The binder covers a patch of a Micrococcaceae protein from the pyridoxamine 5'-phosphate oxidase family, where strands with hydrophobic side chains lie between helices and loops rich in charged and polar groups. The binder is a nanobody, and both chains are numbered sequentially, without an antibody numbering scheme. All structures and changes in binding here are computed predictions, not laboratory measurements.

Target sequence: MSVEITDHMAKVLDEQLAFIATSSSDGAPNIGPKGSIGVLDDTALIYDETTGGQTLDNIQEGSQIVIAVVDRQWKNGYRFTGRAEILDAGDIFDQRVAARKARGKTPQICSVLIHLDDISTFRPV

Starting nanobody: QVQLQESGGGLVQAGDSLRLSCTTSGSTFSIYRMGWFRQAPGEEREFGASIIGPSITNYADSVKGRFTISRDNAKNTVYLQMNSLKAEDTAVYYCAAAPVGVKIGDPGAFYWGQGTQVTVSS

The predicted pose of the binder on its target:
């Protein structure tokens, strides 16, 4: 019953820009791209929140997270649904800080670990 | 802060197999994305294989089906099993560790070993 990220899903996440959807506590939807989304392990994704904004606000209010990505040739798309864990300290957070520093960037406000509850695919009808 | 040491390179004949090892020290091994890159003389360093967690793998087309990446977290070691070696596999092979969640195509944030030479004679 557990969800697991496959090799192809990870390859698509490596190669393509993914979009994150959240909602406010009153149901207002929000969607935006997150270039830092990456695979942590076969059950989790991670990304960085740099300046804050509506996505982070929605997460702090308890929003579920939906992430969508489509491969370059539009043959496969994936939807990842999960729950957030906000990280602002510790080894995972520090590794993300180091990665940003290597690119000349300041530390992120937090990193968001996404514990996956469901993965679904997009297919031609 | 992460130190990587490759071993297992050498001179072999076409068709042979080799197993490369890369041992890590310093930081928590299990949360790094590990990979192998290679560089032939006069060429750019190129991606070979990567592994996230215990089993999420990605391979360059030129090695898919012949090379297998694996890891043993208890030994802080990543392996590259290279089968059916060809002369064009001759290169220095570099172990790499990417901070958690960093994409394989972004080598600026990676930690690198010093490399191990693999030479495949025809």

At the start, CDR1 meets the target helix bearing Asp91 and Gln95, and its Arg33 pairs with target Asp14. CDR2 lies against target Ile5, Asp7, Val39 and Asp42, while CDR3 reaches target Leu40 and follows the helix to Arg103. Each trial mutates the baseline, the best nanobody so far, and is compared with it.

Trial 1 makes two mutations in CDR3, Pro99→Leu and Ala109→Gly. The proline rests against target Gln95 and Ala99, and the alanine also meets target Ala99. The pair is expected to help and becomes the baseline. Leu99 contacts target Gln95 and Arg96, while Gly109 only grazes target Ala99. The nanobody shifts: its Ser27 and Tyr32 gain hydrogen bonds to target Gln95 and its Pro54 reaches target Asp42, though its Thr57 and Val100 each lose a hydrogen bond. A more flexible CDR3 may allow this reseating, but neither mutation can be credited alone.

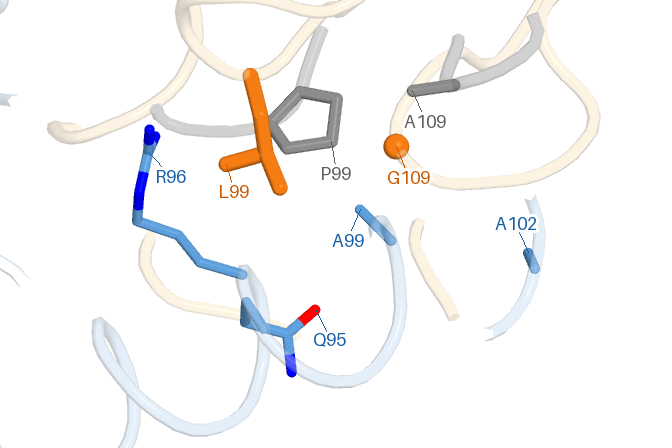
Pro99→Leu and Ala109→Gly, with old side chains in gray, new ones in orange, and target Gln95, Arg96, Ala99 and Ala102 in blue. These views use one predicted model apiece and draw its polar contacts as dashes; a bond that most other predictions lack is treated as absent in the text.

Trial 2 combines Ile56→Leu with Leu99→Trp. In CDR2, Ile56 lies against target Ile5 and Asp42, while Leu99 sits on the helix at target Gln95 and Arg96. Predicted affinity decreases sharply. No reliable placement of the nanobody emerges, so there are no new contacts to read. The indole may be too large, or the moved branch at position 56 may spoil the fit.

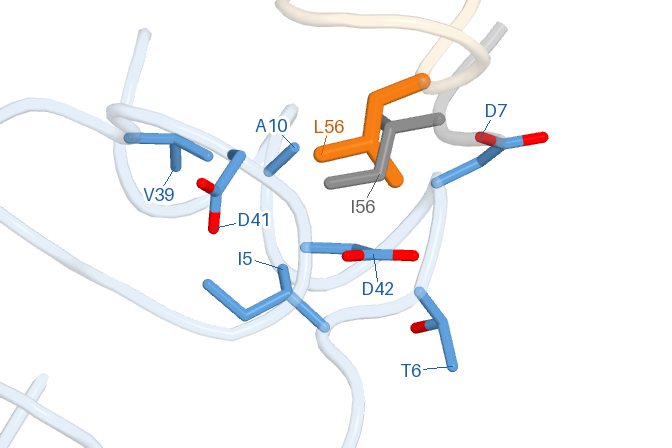
Ile56→Leu among target Ile5, Asp7, Val39 and Asp42.

In trial 3, Pro107→Ser replaces a CDR3 ring that leans on target Arg103. The variant scores far below the baseline. Serine makes no lasting contact with the target. Proline offers a nonpolar surface to the long arginine side chain and also restrains its own backbone, and either role could be missed.

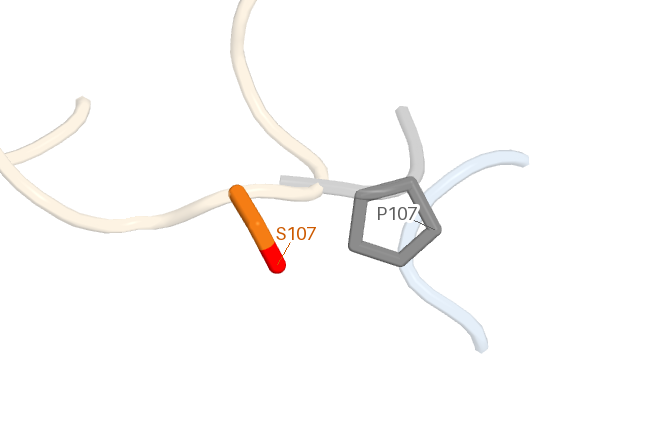
Pro107→Ser, with the old binder laid onto the new pose and no target residue near enough to draw.

Trial 4 tries Ile56→Val and Leu99→Thr, shortening the side chains that touch target Ile5 and Asp42, and target Gln95 and Arg96, respectively. This pair comes out far behind in the prediction, and its position on the target is uncertain. Lost nonpolar surface is a possible cause, but as in trial 2, the two sites cannot be judged separately.

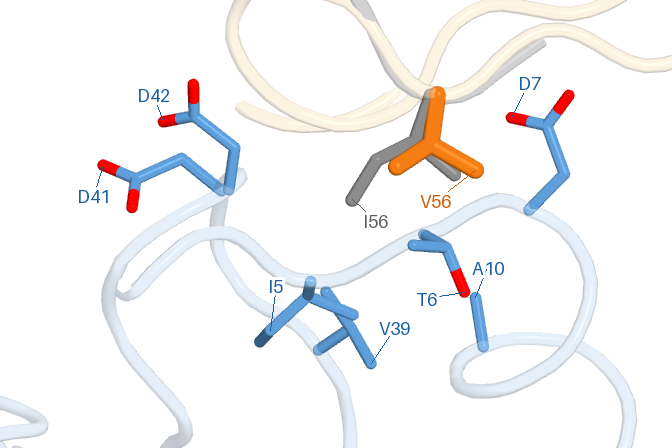
Ile56→Val laid onto the earlier design's pose, near target Ile5, Asp7, Val39 and Asp42.

Trial 5 introduces Ile52→Leu and Gly53→Leu in CDR2. The isoleucine contacts target Val39, and the glycine just brushes target Leu40 and Asp41. Together they are predicted to be very harmful, and no dependable binding mode is found. A glycine this close to a strand may leave little room for a side chain, although the reshaped residue 52 could also be responsible.

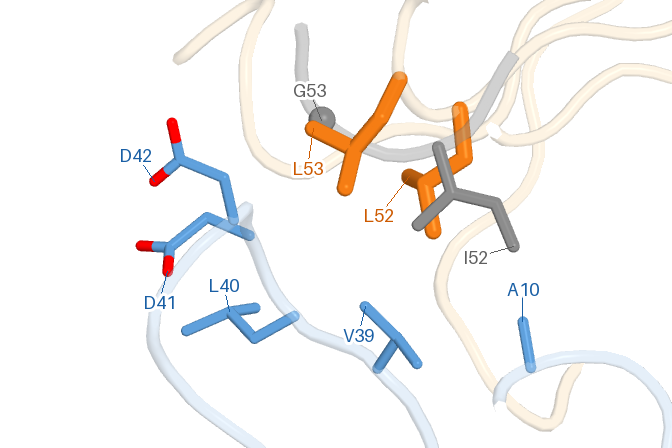
Ile52→Leu and Gly53→Leu beside target Val39, Leu40 and Asp41.

Trial 6 makes the single mutation Val100→Leu. This CDR3 valine nestles among target Gly38, Leu40 and Ile46, and its backbone hydrogen-bonds to target Arg96. The change is expected to hurt badly. The modelled complex has no well-defined arrangement. Leucine is also hydrophobic, but it is longer and branches farther out, which suggests that this site selects for shape.

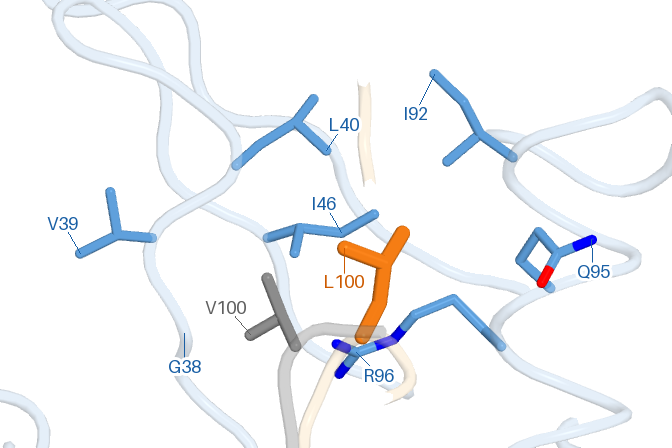
Val100→Leu surrounded by target Gly38, Leu40, Ile46 and Arg96.

Trial 7 pairs Gly53→Ser with Pro54→Thr, where the glycine skims target Leu40 and Asp41 and the proline meets target Asp42. Predicted affinity falls steeply. Ser53 contacts target Asp41, but Thr54 finds no stable partner. The nanobody moves, and despite gains elsewhere, its Thr28, Ile31 and Asp106 lose contacts with target Asp91, Ile92 and Arg103, respectively. The altered CDR2 seems to disturb the hold on the helix.

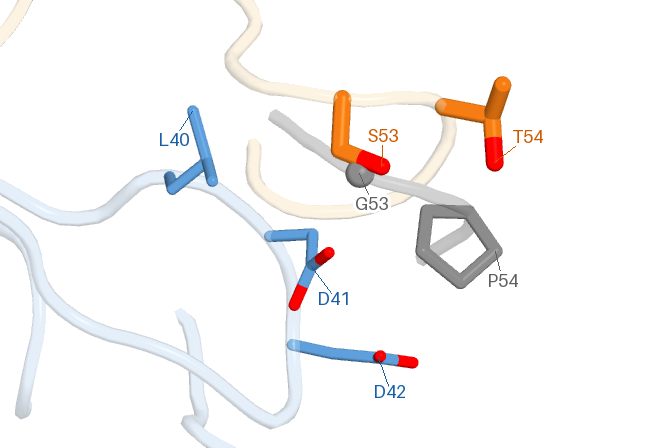
Gly53→Ser and Pro54→Thr next to target Leu40, Asp41 and Asp42.

Trial 8 brings together Tyr32→Phe and Gly108→Ser. The CDR1 tyrosine hydrogen-bonds to target Gln95, and the CDR3 glycine lies at the fringe of target Ala99, Ala102 and Arg103. The result scores far below the baseline. Phe32, lacking the hydroxyl, has no consistent contact, and Ser108 only brushes target Arg103. Among other changes, binder Thr28 loses its bond to target Asp91. The missing hydroxyl is a plausible cause, though the serine may contribute.

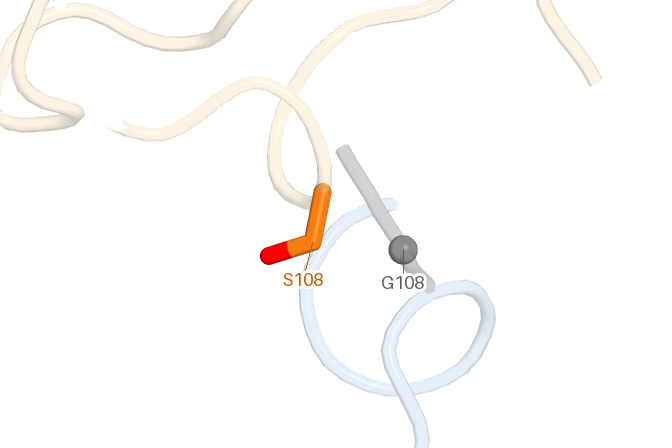
Gly108→Ser, with the old binder laid onto the new pose and no target residue within drawing range.

Trial 9 tests Pro107→Thr, at the ring that touches target Arg103. It is predicted to be strongly harmful. Threonine does not keep that contact, and the nanobody shifts. Its Leu99 gains target Ala98 and Ala99, but CDR1 loses hydrogen bonds to target Asp91 and Gln95. With serine and threonine each faring poorly alone, the proline probably helps set the seating of the whole binder.

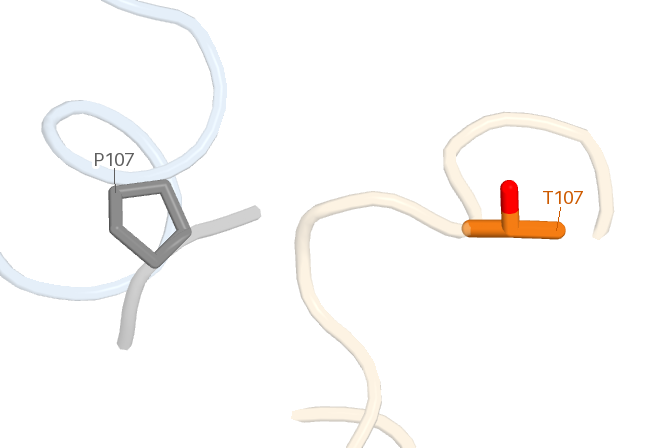
Pro107→Thr, with the old binder laid onto the new pose and no target residue close enough to appear.

In trial 10, Val102→Ile adds one carbon to a CDR3 residue that only grazes target Ala99 and Arg103. The variant comes out far behind in the prediction. Isoleucine makes the same faint contacts, so these do not explain the drop. Elsewhere, binder Thr57 and Lys103 gain hydrogen bonds, but binder Val100 loses target Gly38 and Ile46. The extra bulk may unseat that nearby valine.

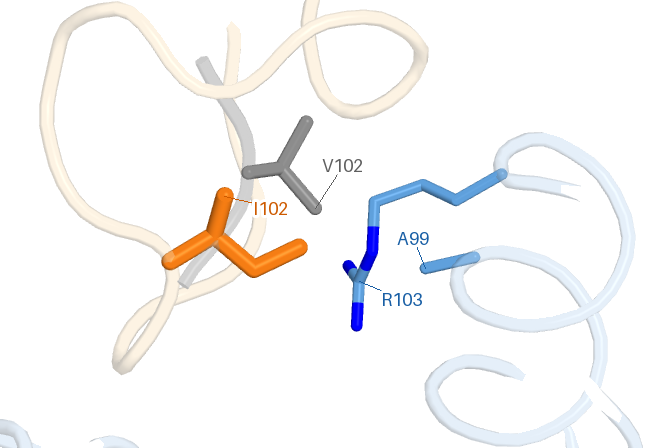
Val102→Ile facing target Ala99 and Arg103.

Trial 11 combines Arg33→Lys with Pro107→Ser. The arginine forms a salt bridge with target Asp14, and the proline rests against target Arg103. Predicted affinity decreases greatly, and the nanobody cannot be placed with any assurance. Lysine keeps the charge without arginine's forked hydrogen-bonding group, but Pro107→Ser is damaging alone, so little can be concluded about position 33.

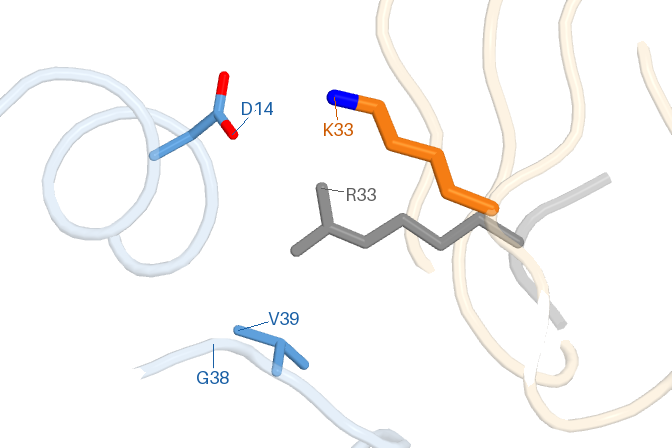
Arg33→Lys near target Asp14, Gly38 and Val39.

Trial 12 makes Ile31→Ser and Gly53→Tyr. In CDR1, Ile31 spans target Leu40, Ile92 and Gln95, while Gly53 lightly touches target Leu40 and Asp41. The pair is expected to hurt severely. No trustworthy complex is obtained. Serine gives up hydrophobic surface between strand and helix, and tyrosine may crowd the strand; either could account for the result.

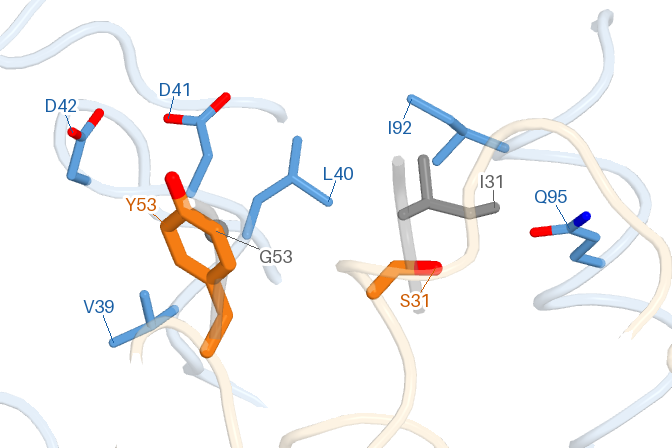
Ile31→Ser and Gly53→Tyr with target Leu40, Asp41, Ile92 and Gln95.

Trial 13 joins Tyr32→Phe, which removes the hydroxyl bonded to target Gln95, with Gly53→Ile, at the edge of target Leu40 and Asp41. This design scores far below the baseline, and its binding mode is unresolved. Four different side chains at position 53 have now accompanied large losses. That suggests a need for glycine's small size or backbone freedom, though each came with a second mutation.

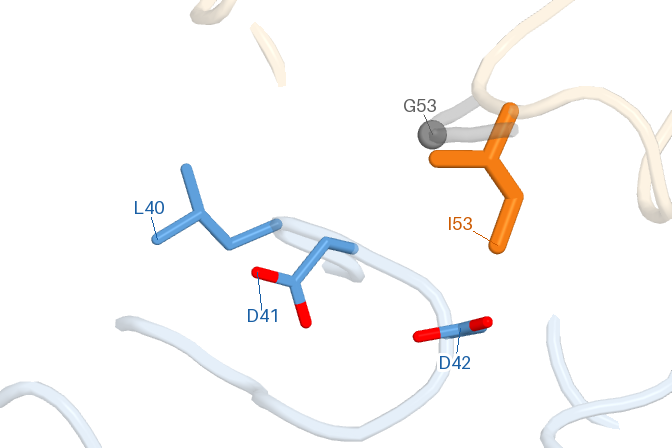
Gly53→Ile alongside target Leu40, Asp41 and Asp42.

Trial 14 changes only Ser27→His, at a CDR1 residue that hydrogen-bonds to target Gln95. The mutation is predicted to be very harmful. Histidine loses the bond and merely skims target Asp91, while binder Ile56 gains a contact with target Asp7. The larger ring apparently cannot put a polar atom where serine holds its hydroxyl.

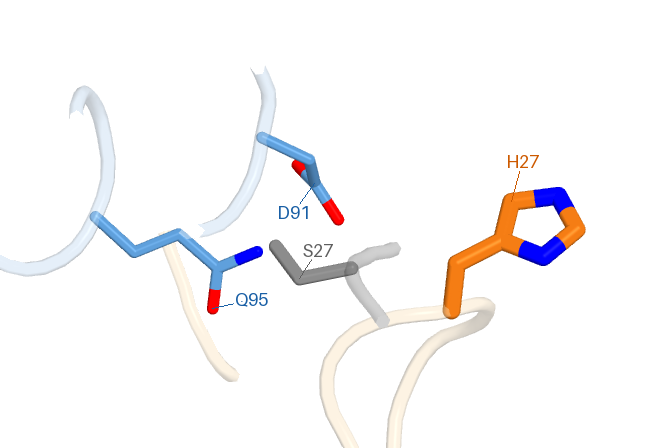
Ser27→His near target Asp91 and Gln95.

Trial 15 alters two neighbors, with Ile31→Arg and Tyr32→Phe. The isoleucine contacts target Leu40, Ile92 and Gln95, and the tyrosine bonds to that same glutamine. Predicted affinity drops a long way, with no credible placement on the target. A charge probably suits the nonpolar site poorly, but the lost hydroxyl is an equally available explanation.

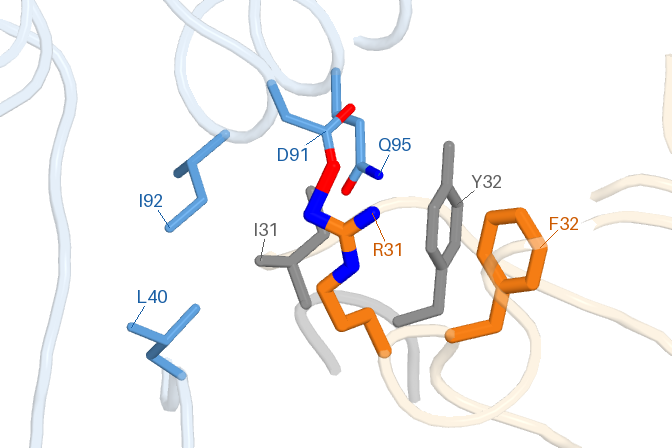
Ile31→Arg and Tyr32→Phe beside target Leu40, Asp91, Ile92 and Gln95.

Trial 16 tries Ser27→Glu and Val102→Trp. The serine bonds to target Gln95, and the valine sits at the margin of target Ala99 and Arg103. The pair comes out far behind in the prediction, and the arrangement of the complex is in doubt. Both positions already respond badly to enlargement, so size may again be the problem. Glutamate could also be repelled by target Asp91.

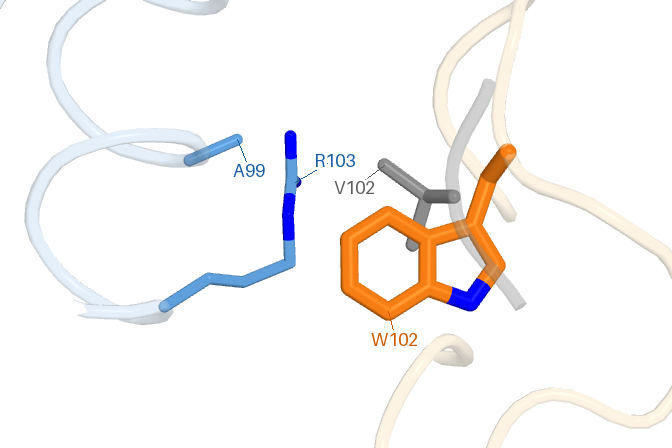
Val102→Trp laid onto the earlier design's pose, near target Ala99 and Arg103.

Trial 17 makes Pro54→Arg, at the CDR2 residue lying against target Asp42. Predicted affinity increases, and the mutation joins the baseline. Arg54 keeps that contact, adds a backbone hydrogen bond to target Asp42 and forms a salt bridge with target Glu4. Binder Ser55 also gains a backbone bond to target Asp42. Replacing proline frees a backbone NH, but the threonine of trial 7 has one too and makes no lasting contact. Arginine's reach and positive charge therefore seem important on this acidic edge, although that earlier trial also changed Gly53.

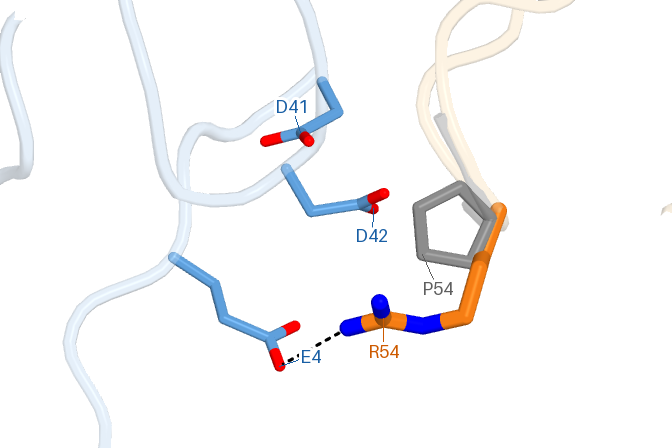
Pro54→Arg with target Glu4, Asp41 and Asp42.

The best design overall carries Pro54→Arg, Pro99→Leu and Ala109→Gly. It scores far above the starting nanobody, and its interface is predicted with confidence.

Final nanobody: QVQLQESGGGLVQAGDSLRLSCTTSGSTFSIYRMGWFRQAPGEEREFGASIIGRSITNYADSVKGRFTISRDNAKNTVYLQMNSLKAEDTAVYYCAAALVGVKIGDPGGFYWGQGTQVTVSS

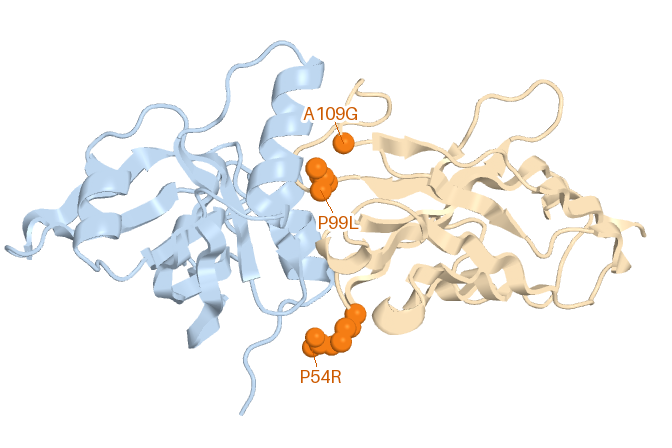
The whole final complex, with the target in pale blue, the binder in pale orange and side chains that differ from the start as orange spheres.

The predictions favor a binder with closely fitted nonpolar residues at the center: Val100 against target Gly38, Leu40 and Ile46, Ile31 between target Leu40 and Ile92, and Ile52 and Ile56 on target Val39 and Ile5. Along the helix, they favor hydroxyls at binder positions 27, 28 and 32 for target Gln95 and Asp91, Leu99 together with Gly109, and Pro107 against target Arg103. On the acidic rim, binder Arg33 pairs with target Asp14 and binder Arg54 with target Glu4, while the CDR2 backbone bonds to target Asp42 and Asp7.

Single mutations give the clearest predicted warnings: avoid enlarging binder Ser27, Val100 or Val102, or exchanging Pro107 for a small polar residue. Paired mutations argue more tentatively for keeping binder Ile31, Tyr32, Gly53 and Ile56. In these predictions, even one added carbon near the center is costly, while the acidic edge rewards a long, positively charged side chain.